Client: The target is Cell fate regulator YlbF from Alicyclobacillus, possibly just one domain of it: MNSPKPVDMVELLSLTEELADAILESDEVKAYQEAEAKLQNNPKARKLLQQFQDLTEQIAELQARGVPAIHMANMLKTLESVKQELDSEPEAVLLQKSAENVENLLEQIGKQMARPLTEPYTFKKD
The starting design is a 76-residue minibinder: MSNKEIEKKLEKLKKAIKPYVDGIRKYKEEIKDDDDDEEEEEEAEEKLEKAEGIDEIFLRSIRKKVLRFTFIFRSV

Predicted starting complex, target first:
């Protein structure tokens, strides 16, 4: 009959909110949120995670400024040590695994919608 | 399971997006030769752009809301 009116974006936004609610209620997202809450109750793991993120940011900044790796050797060794300590904390291990599960879920959804979520999270498959 | 509910909502959204996009494209073609419709053509283009990018914008927003920490050790 007539062309559909290009006015019902409200319906599309409502459908995206329904999808968002389904994602937020998924087992993957709930497990991640529970893991995050448990980590907040472990001060050692919380401090180690903050150290890891701070060192990663500092190393990235120095690399961007062209600082040679030999001048970052102590920072890289400390980063590796912090990572090993994080791998010994059950709450940190759980958080990492649950975050990977959520990212995989979002990647699967993106592939089904129209465009895969390939970067920046997934490094490469080679 | 969570994948089944997500698949249902995703299919519902995908089924609504395609005819909406197709309808806007057809409408744009119908008004393309009418000079007094410049405002409507620009509005239709904006709606088309939002509809075609809804998946990327939406999923990026969900990722930022949920994932606050990652333990990704990247090689230098």
């Amino acid at each position: 009959m007539n062309s559909p009116k290009p006015v019902d974006m409200v319906e599309l936004l409502s459908l995206t909110e329904e999808l968002a609610d389904a994602i937020l209620e998924s087992d993957e997202v709930k497990a991640y949120q529970e893991a995050e809450a448990k980590l907040q109750n472990n001060p050692k793991a919380r401090k180690l995670l903050q150290q890891f993120q701070d060192l990663t940011e500092q190393i990235a900044e120095l690399q961007a400024r062209g600082v040679p790796a030999i001048h970052m050797a102590n920072m890289l060794k400390t980063l590796e040590s912090v990572k090993q300590e994080l791998d010994s904390e059950p709450e940190a291990v759980l958080l990492q695994k649950s975050a990977e599960n959520v990212e995989n879920l979002l990647e699967q959804i993106g592939k089904q919608m129209a465009r895969p979520l390939t970067e920046p999270y997934t490094f490469k498959k080679d | 399971m969570s994948n089944k509910e997500i698949e249902k909502k995703l299919e519902k959204l995908k089924k609504a997006i395609k005819p909406y996009v197709d309808g806007i494209r057809k409408y744009k073609e119908e008004i393309k030769d009418d000079d007094d419709d410049e405002e409507e053509e620009e509005e239709a283009e904006e709606k088309l752009e939002k509809a075609e990018g809804i998946d990327e914008i939406f999923l990026r927003s969900i990722r930022k809301k949920v994932l606050r920490f990652t333990f990704i050790f990247r090689s230098v």
Where do they meet?

Consultant: On a largely helical surface. Binder helix 1 lies along target L15, L19, A22 and I109. Helix 3 covers target T16, A20, L106 and Y32, and the tail reaches target L49 and F52. All structures and outcomes here are computed, with nothing measured in a lab.

Client: The first round is N3D+I6L. Binder N3 grazes target E28, and I6 rests against target A22, I23, L105 and I109. What happens?

Consultant: The variant is a poorer predicted binder, so the starting design remains the current lead. L6 keeps the same partners, while D3 has none. An acid near target E28 may be unwelcome, but the contacts do not settle it.

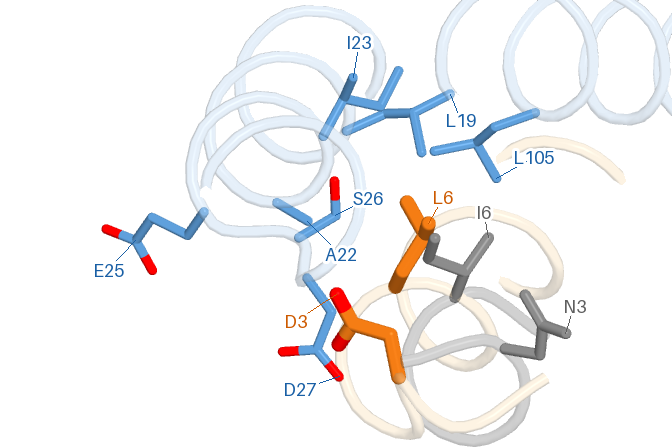
N3D+I6L near target A22, I23 and L105, with old side chains gray, new ones orange and target residues blue. Throughout, dashed lines are the polar contacts of just the one model drawn; the text counts only contacts that most of the models share.

Client: What about K12E+L59Y? Binder K12 touches target L15 and forms a salt bridge with E18; L59 brushes target L106, I109 and G110.

Consultant: The pair is predicted to be damaging. Y59 hydrogen-bonds to the target L106 backbone, but E12 puts negative charge beside target E18. That repulsion plausibly outweighs any gain.

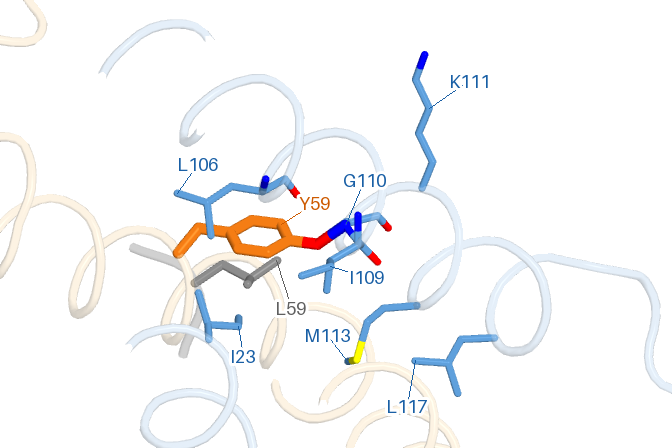
L59Y beside target L106, I109 and G110.

Client: Next is L10F+R74K. Binder L10 sits against target L19, I109 and Q112, while R74 has no lasting partner.

Consultant: This is a poorer predicted binder. F10 trades target I109 for M113, and K74 stays free. A rigid ring may fit this spot less well than a flexible aliphatic chain.

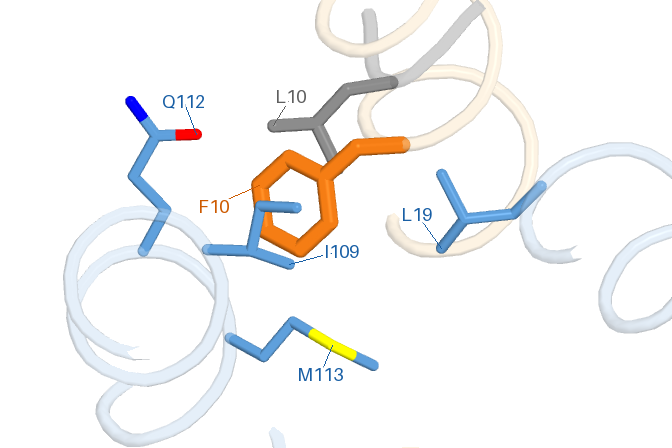
L10F among target L19, I109, Q112 and M113.

Client: And A51P+V66L? Binder A51 skims target M9 and L12. V66 contacts target V29 and Y32, with a backbone hydrogen bond to Y32.

Consultant: They are predicted to be severely damaging, leaving no reliable placement for the binder. Proline may disrupt helix 2, or the larger leucine may crowd the interface.

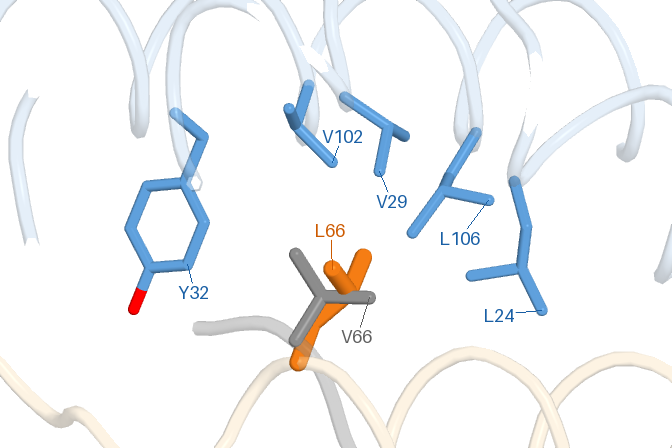
V66L near target V29, Y32 and L106.

Client: How does I6A+L59F fare? Binder I6 covers target A22, I23, L105 and I109, and L59 lightly meets the patch around target G110.

Consultant: It gives a poorer predicted binder. F59 spreads over target L106, I109, G110 and M113, but A6 retains only A22. Lost hydrophobic burial at position 6 is the likely cost.

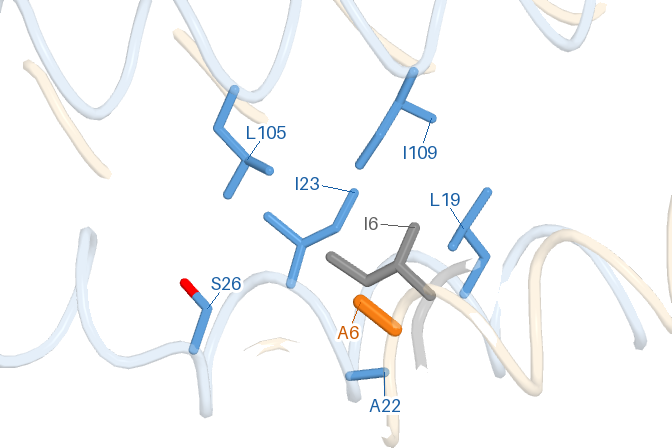
I6A near target A22, I23, L105 and I109.

Client: Then comes A16L+A51E. Both binder alanines graze target L12, with A16 also near target L15 and A51 near M9.

Consultant: The variant is a far poorer predicted binder, with no trustworthy pose. Leucine may lack room, or glutamate may sit badly beside nonpolar residues.

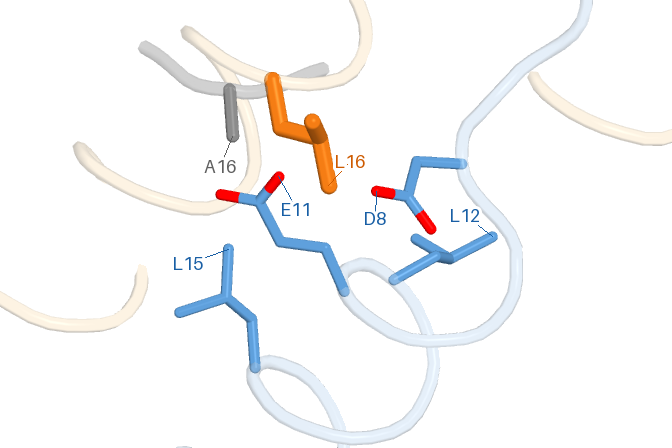
A16L near target L12 and L15.

Client: What of I54V+L67E? Binder I54 touches target T16, and L67 nestles among target Y32, A99, V102 and E103.

Consultant: These substitutions are predicted to be highly damaging. The binder moves, and neither new residue holds a contact. Glutamate probably suits a greasy patch bordered by target E103 badly, though the shorter valine may contribute.

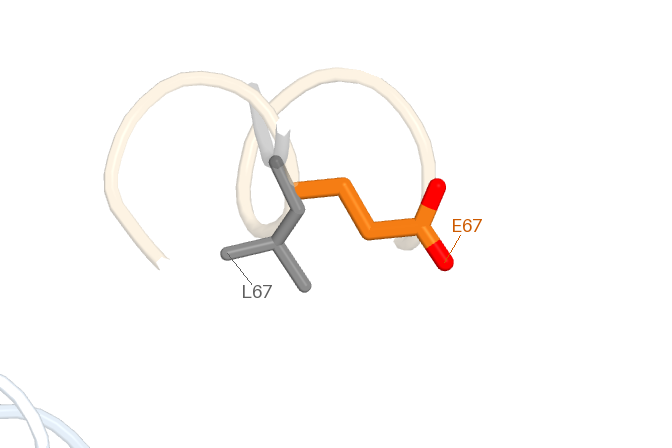
L67E, with the old binder laid onto the new pose and no target residue close enough to draw.

Client: Consider K12N+E30H. Binder K12 has its contact with target L15 and its bridge to E18; E30 is unengaged.

Consultant: Both are predicted to be tolerated, without displacing the current lead. N12 only skims target L15, and H30 grazes target N2. The bridge seems dispensable, which suggests that K12E suffers more from repulsion than from losing it.

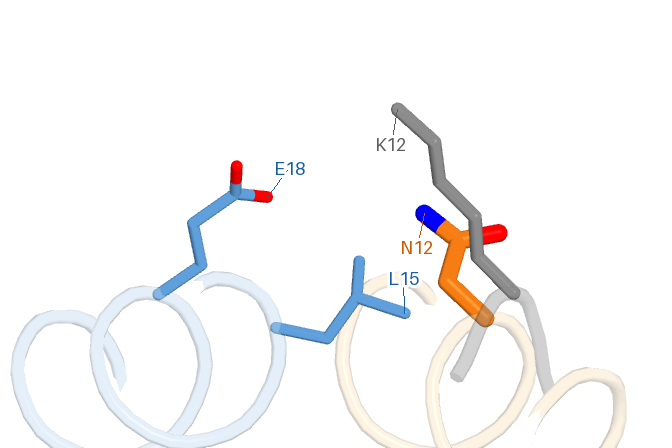
K12N beside target L15 and E18.

Client: And E30W+R63V? Binder E30 has no regular partner, while R63 forms a salt bridge with target E103.

Consultant: The result is a much poorer predicted binder that cannot be placed with confidence. Valine cannot pair with E103 and favors helices less, but the bulky tryptophan could also be responsible.

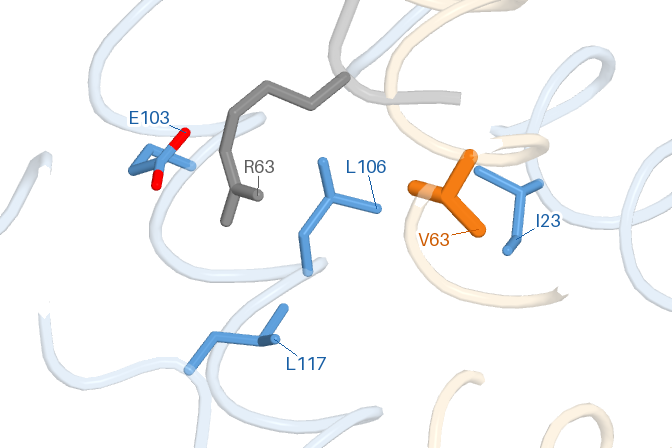
R63V near target E103 and L106, with the variant laid onto the earlier design's pose.

Client: Now Y20F+V76Q. Binder Y20 lies against target D8, M9 and L12, and V76 brushes target Q63.

Consultant: Predicted binding is about unchanged, and the current lead stays. F20 keeps target M9 and L12 and swaps D8 for V7; Q76 is free. The ring appears sufficient without its hydroxyl.

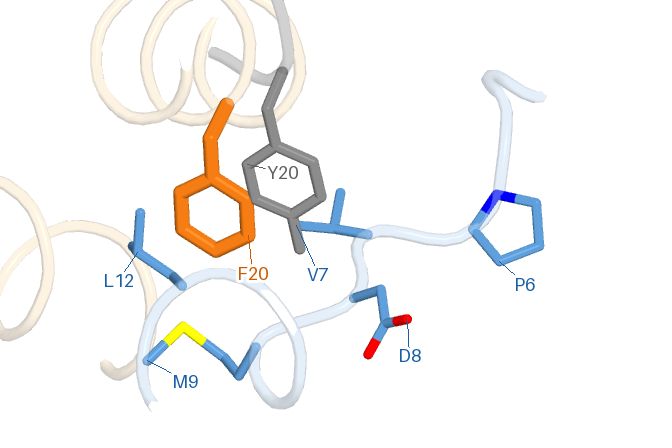
Y20F beside target V7, D8, M9 and L12.

Client: What follows from R63E+F69I? Binder R63 pairs with target E103. F69 contacts target E36, L49, Q53 and L95, with a backbone hydrogen bond to Y32.

Consultant: The combination is predicted to be damaging. The pose shifts, E63 has no partner, and I69 merely skims target L24, Y32 and Q33. Charge reversal and loss of the ring are both plausible causes.

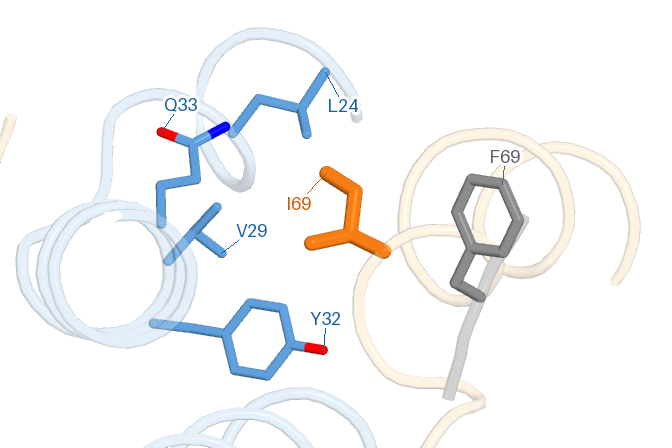
F69I near target L24, Y32 and Q33, with the old binder laid onto the new pose.

Client: And Y20K+F69I? Binder Y20 covers target D8, M9 and L12, while F69 spans target Y32 to L95 as before.

Consultant: This makes a far poorer predicted binder, with no dependable pose. Removing aromatic rings at two separate patches may leave too little anchoring.

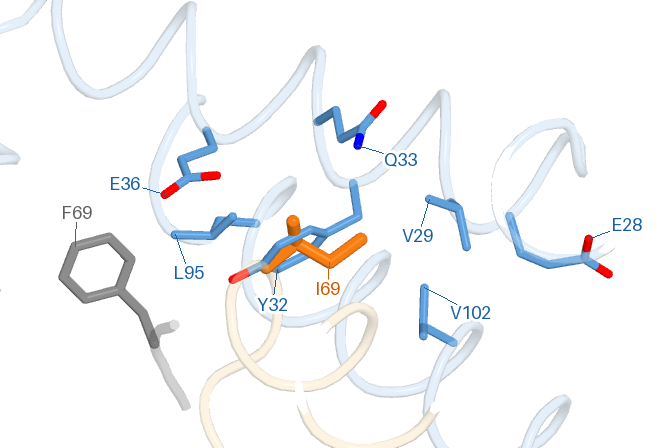
F69I near target Y32, E36 and L95, with the variant laid onto the earlier design's pose.

Client: Next is I24L+F58L. Binder I24 makes no lasting target contact, and F58 lies across target T16, L19, A20 and I23.

Consultant: The pair is predicted to be advantageous and becomes the current lead. L58 retains only target T16, and L24 still has no partner, so the contacts do not explain the gain. Leucine might ease crowding at 58 or steady the helix at 24.

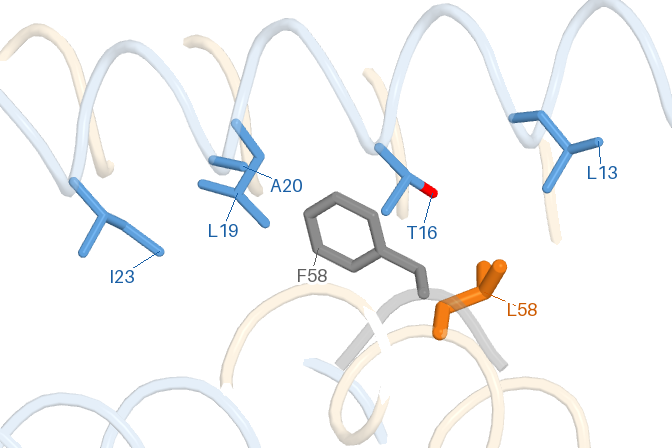
F58L near target T16, L19, A20 and I23.

Client: On that design, what about E7F+L59Y? Binder E7 is unengaged, and L59 touches target G110.

Consultant: This is a better predicted binder and takes over as the current lead. In a shifted pose, F7 meets target L105, Q108 and I109. Y59 covers target L106, I109 and G110 and hydrogen-bonds to the L106 backbone. Both rings probably bury more of this helix, although L59Y also appears in the poorer pairing with K12E and cannot take sole credit.

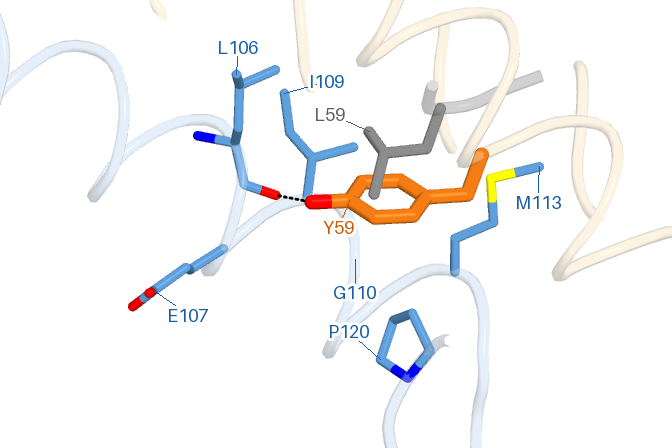
L59Y beside target L106, I109 and G110.

Client: Then L10N+S75Y. Binder L10 now contacts target L19, I109, Q112 and M113; S75 has no partner.

Consultant: They are predicted to be severely damaging. The binder shifts, and N10 ends up against target S26, hydrogen-bonding to E28 and the D27 backbone. Y75 finds nothing. Those polar contacts apparently cannot replace a buried leucine.

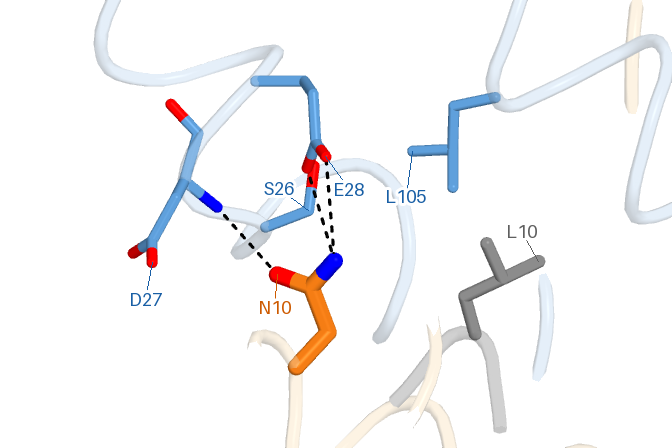
L10N near target S26, D27 and E28, with the old binder laid onto the new pose.

Client: How about P19Q+T70V? Binder P19 has no stable target contact, and T70 touches target Y32.

Consultant: The variant is a better predicted binder and is carried forward as the current lead. The pose adjusts, Q19 reaches target V7, and V70 contacts target Y32, A99 and V102. Valine replaces threonine's hydroxyl with a methyl, which should suit this nonpolar patch. Removing proline may also regularize helix 1.

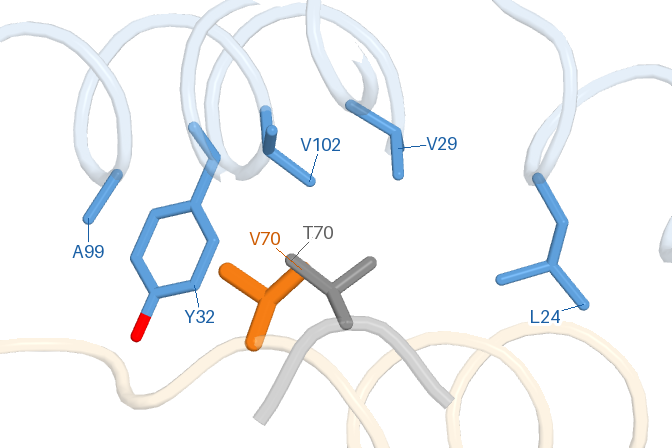
T70V among target Y32, A99 and V102.

Client: What about L13Y+L58F? Binder L13 rests on target L15, and L58 on target L12 and T16.

Consultant: That gives a much poorer predicted binder. Y13 meets target T16 and M113, and F58 meets those along with L19 and A20. Binder K14 and K18 lose target L117. The rings may compete for space, consistent with the earlier gain when F58 gives way to leucine.

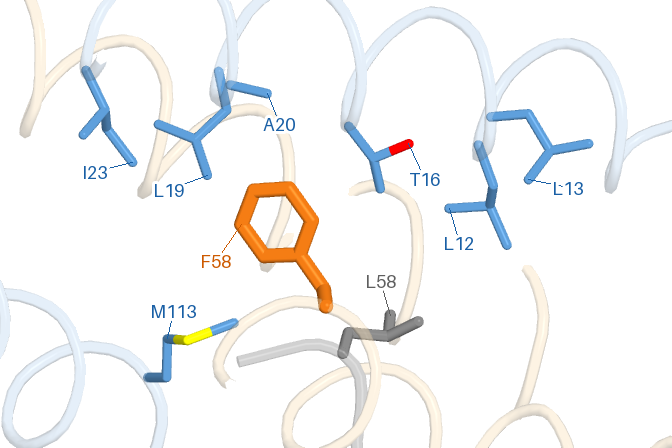
L58F near target T16, L19, A20 and M113.

Client: And L10M+F71I? Binder L10 contacts target L19, I109, Q112 and M113. F71 touches target F52, Q53 and T56, with a backbone hydrogen bond to Y32.

Consultant: These are predicted to be tolerated, and the current lead is unchanged. M10 keeps all its partners but target I109. I71 preserves the hydrogen bond and trades target T56 for L49. Both positions seem to accept another nonpolar chain.

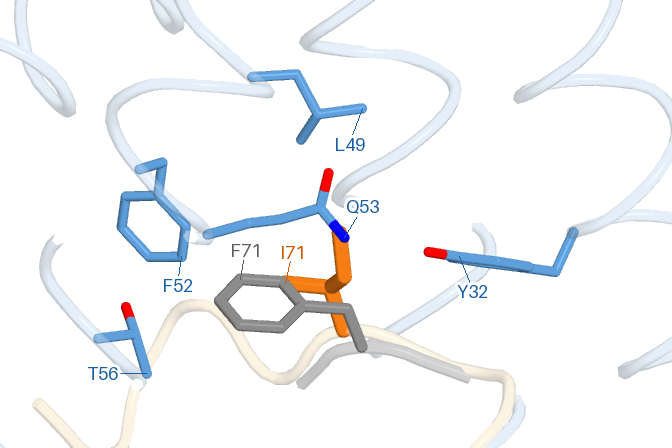
F71I near target Y32, L49, F52 and Q53.

Client: Which design is best overall?

Consultant: The one carrying I24L+F58L, E7F+L59Y and P19Q+T70V. It is a far better predicted binder than the start, with a confidently modelled interface: MSNKEIFKKLEKLKKAIKQYVDGLRKYKEEIKDDDDDEEEEEEAEEKLEKAEGIDEILYRSIRKKVLRFVFIFRSV

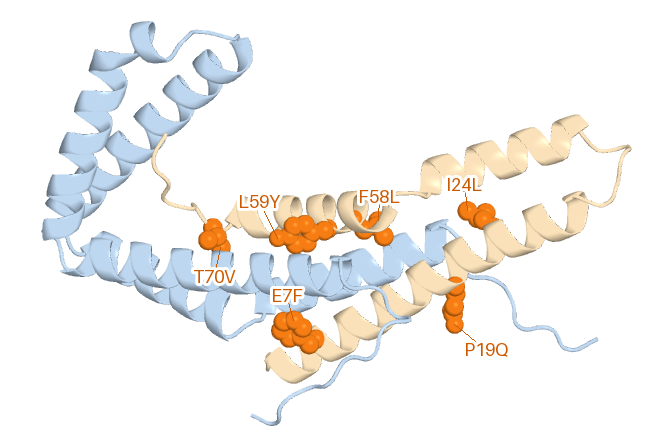
The final complex, with the target pale blue, the binder pale orange and side chains that differ from the start as orange spheres.

Client: What does this target want from a binder?

Consultant: The predictions favor broad nonpolar coverage, though paired substitutions make each position's share an inference. On binder helix 1, that means isoleucine at 6 against target A22 and I23, a ring at 7 over target L105 and I109, leucine or methionine at 10 by target L19, and a ring at 20 over target M9 and L12.

On binder helix 3, they favor leucine at 58 beside target T16, tyrosine at 59 reaching the target L106 backbone, and arginine at 63 opposite target E103. Keep binder V66, L67 and F69, then use valine at 70 against target Y32, A99 and V102 and a sizable nonpolar residue at 71 by target F52.

They disfavor acids facing target E18 or E103, polar or charged replacements at binder positions 10, 20 and 67, and rings at 13 and 58 together. Extra contacts alone do not make a better predicted binder.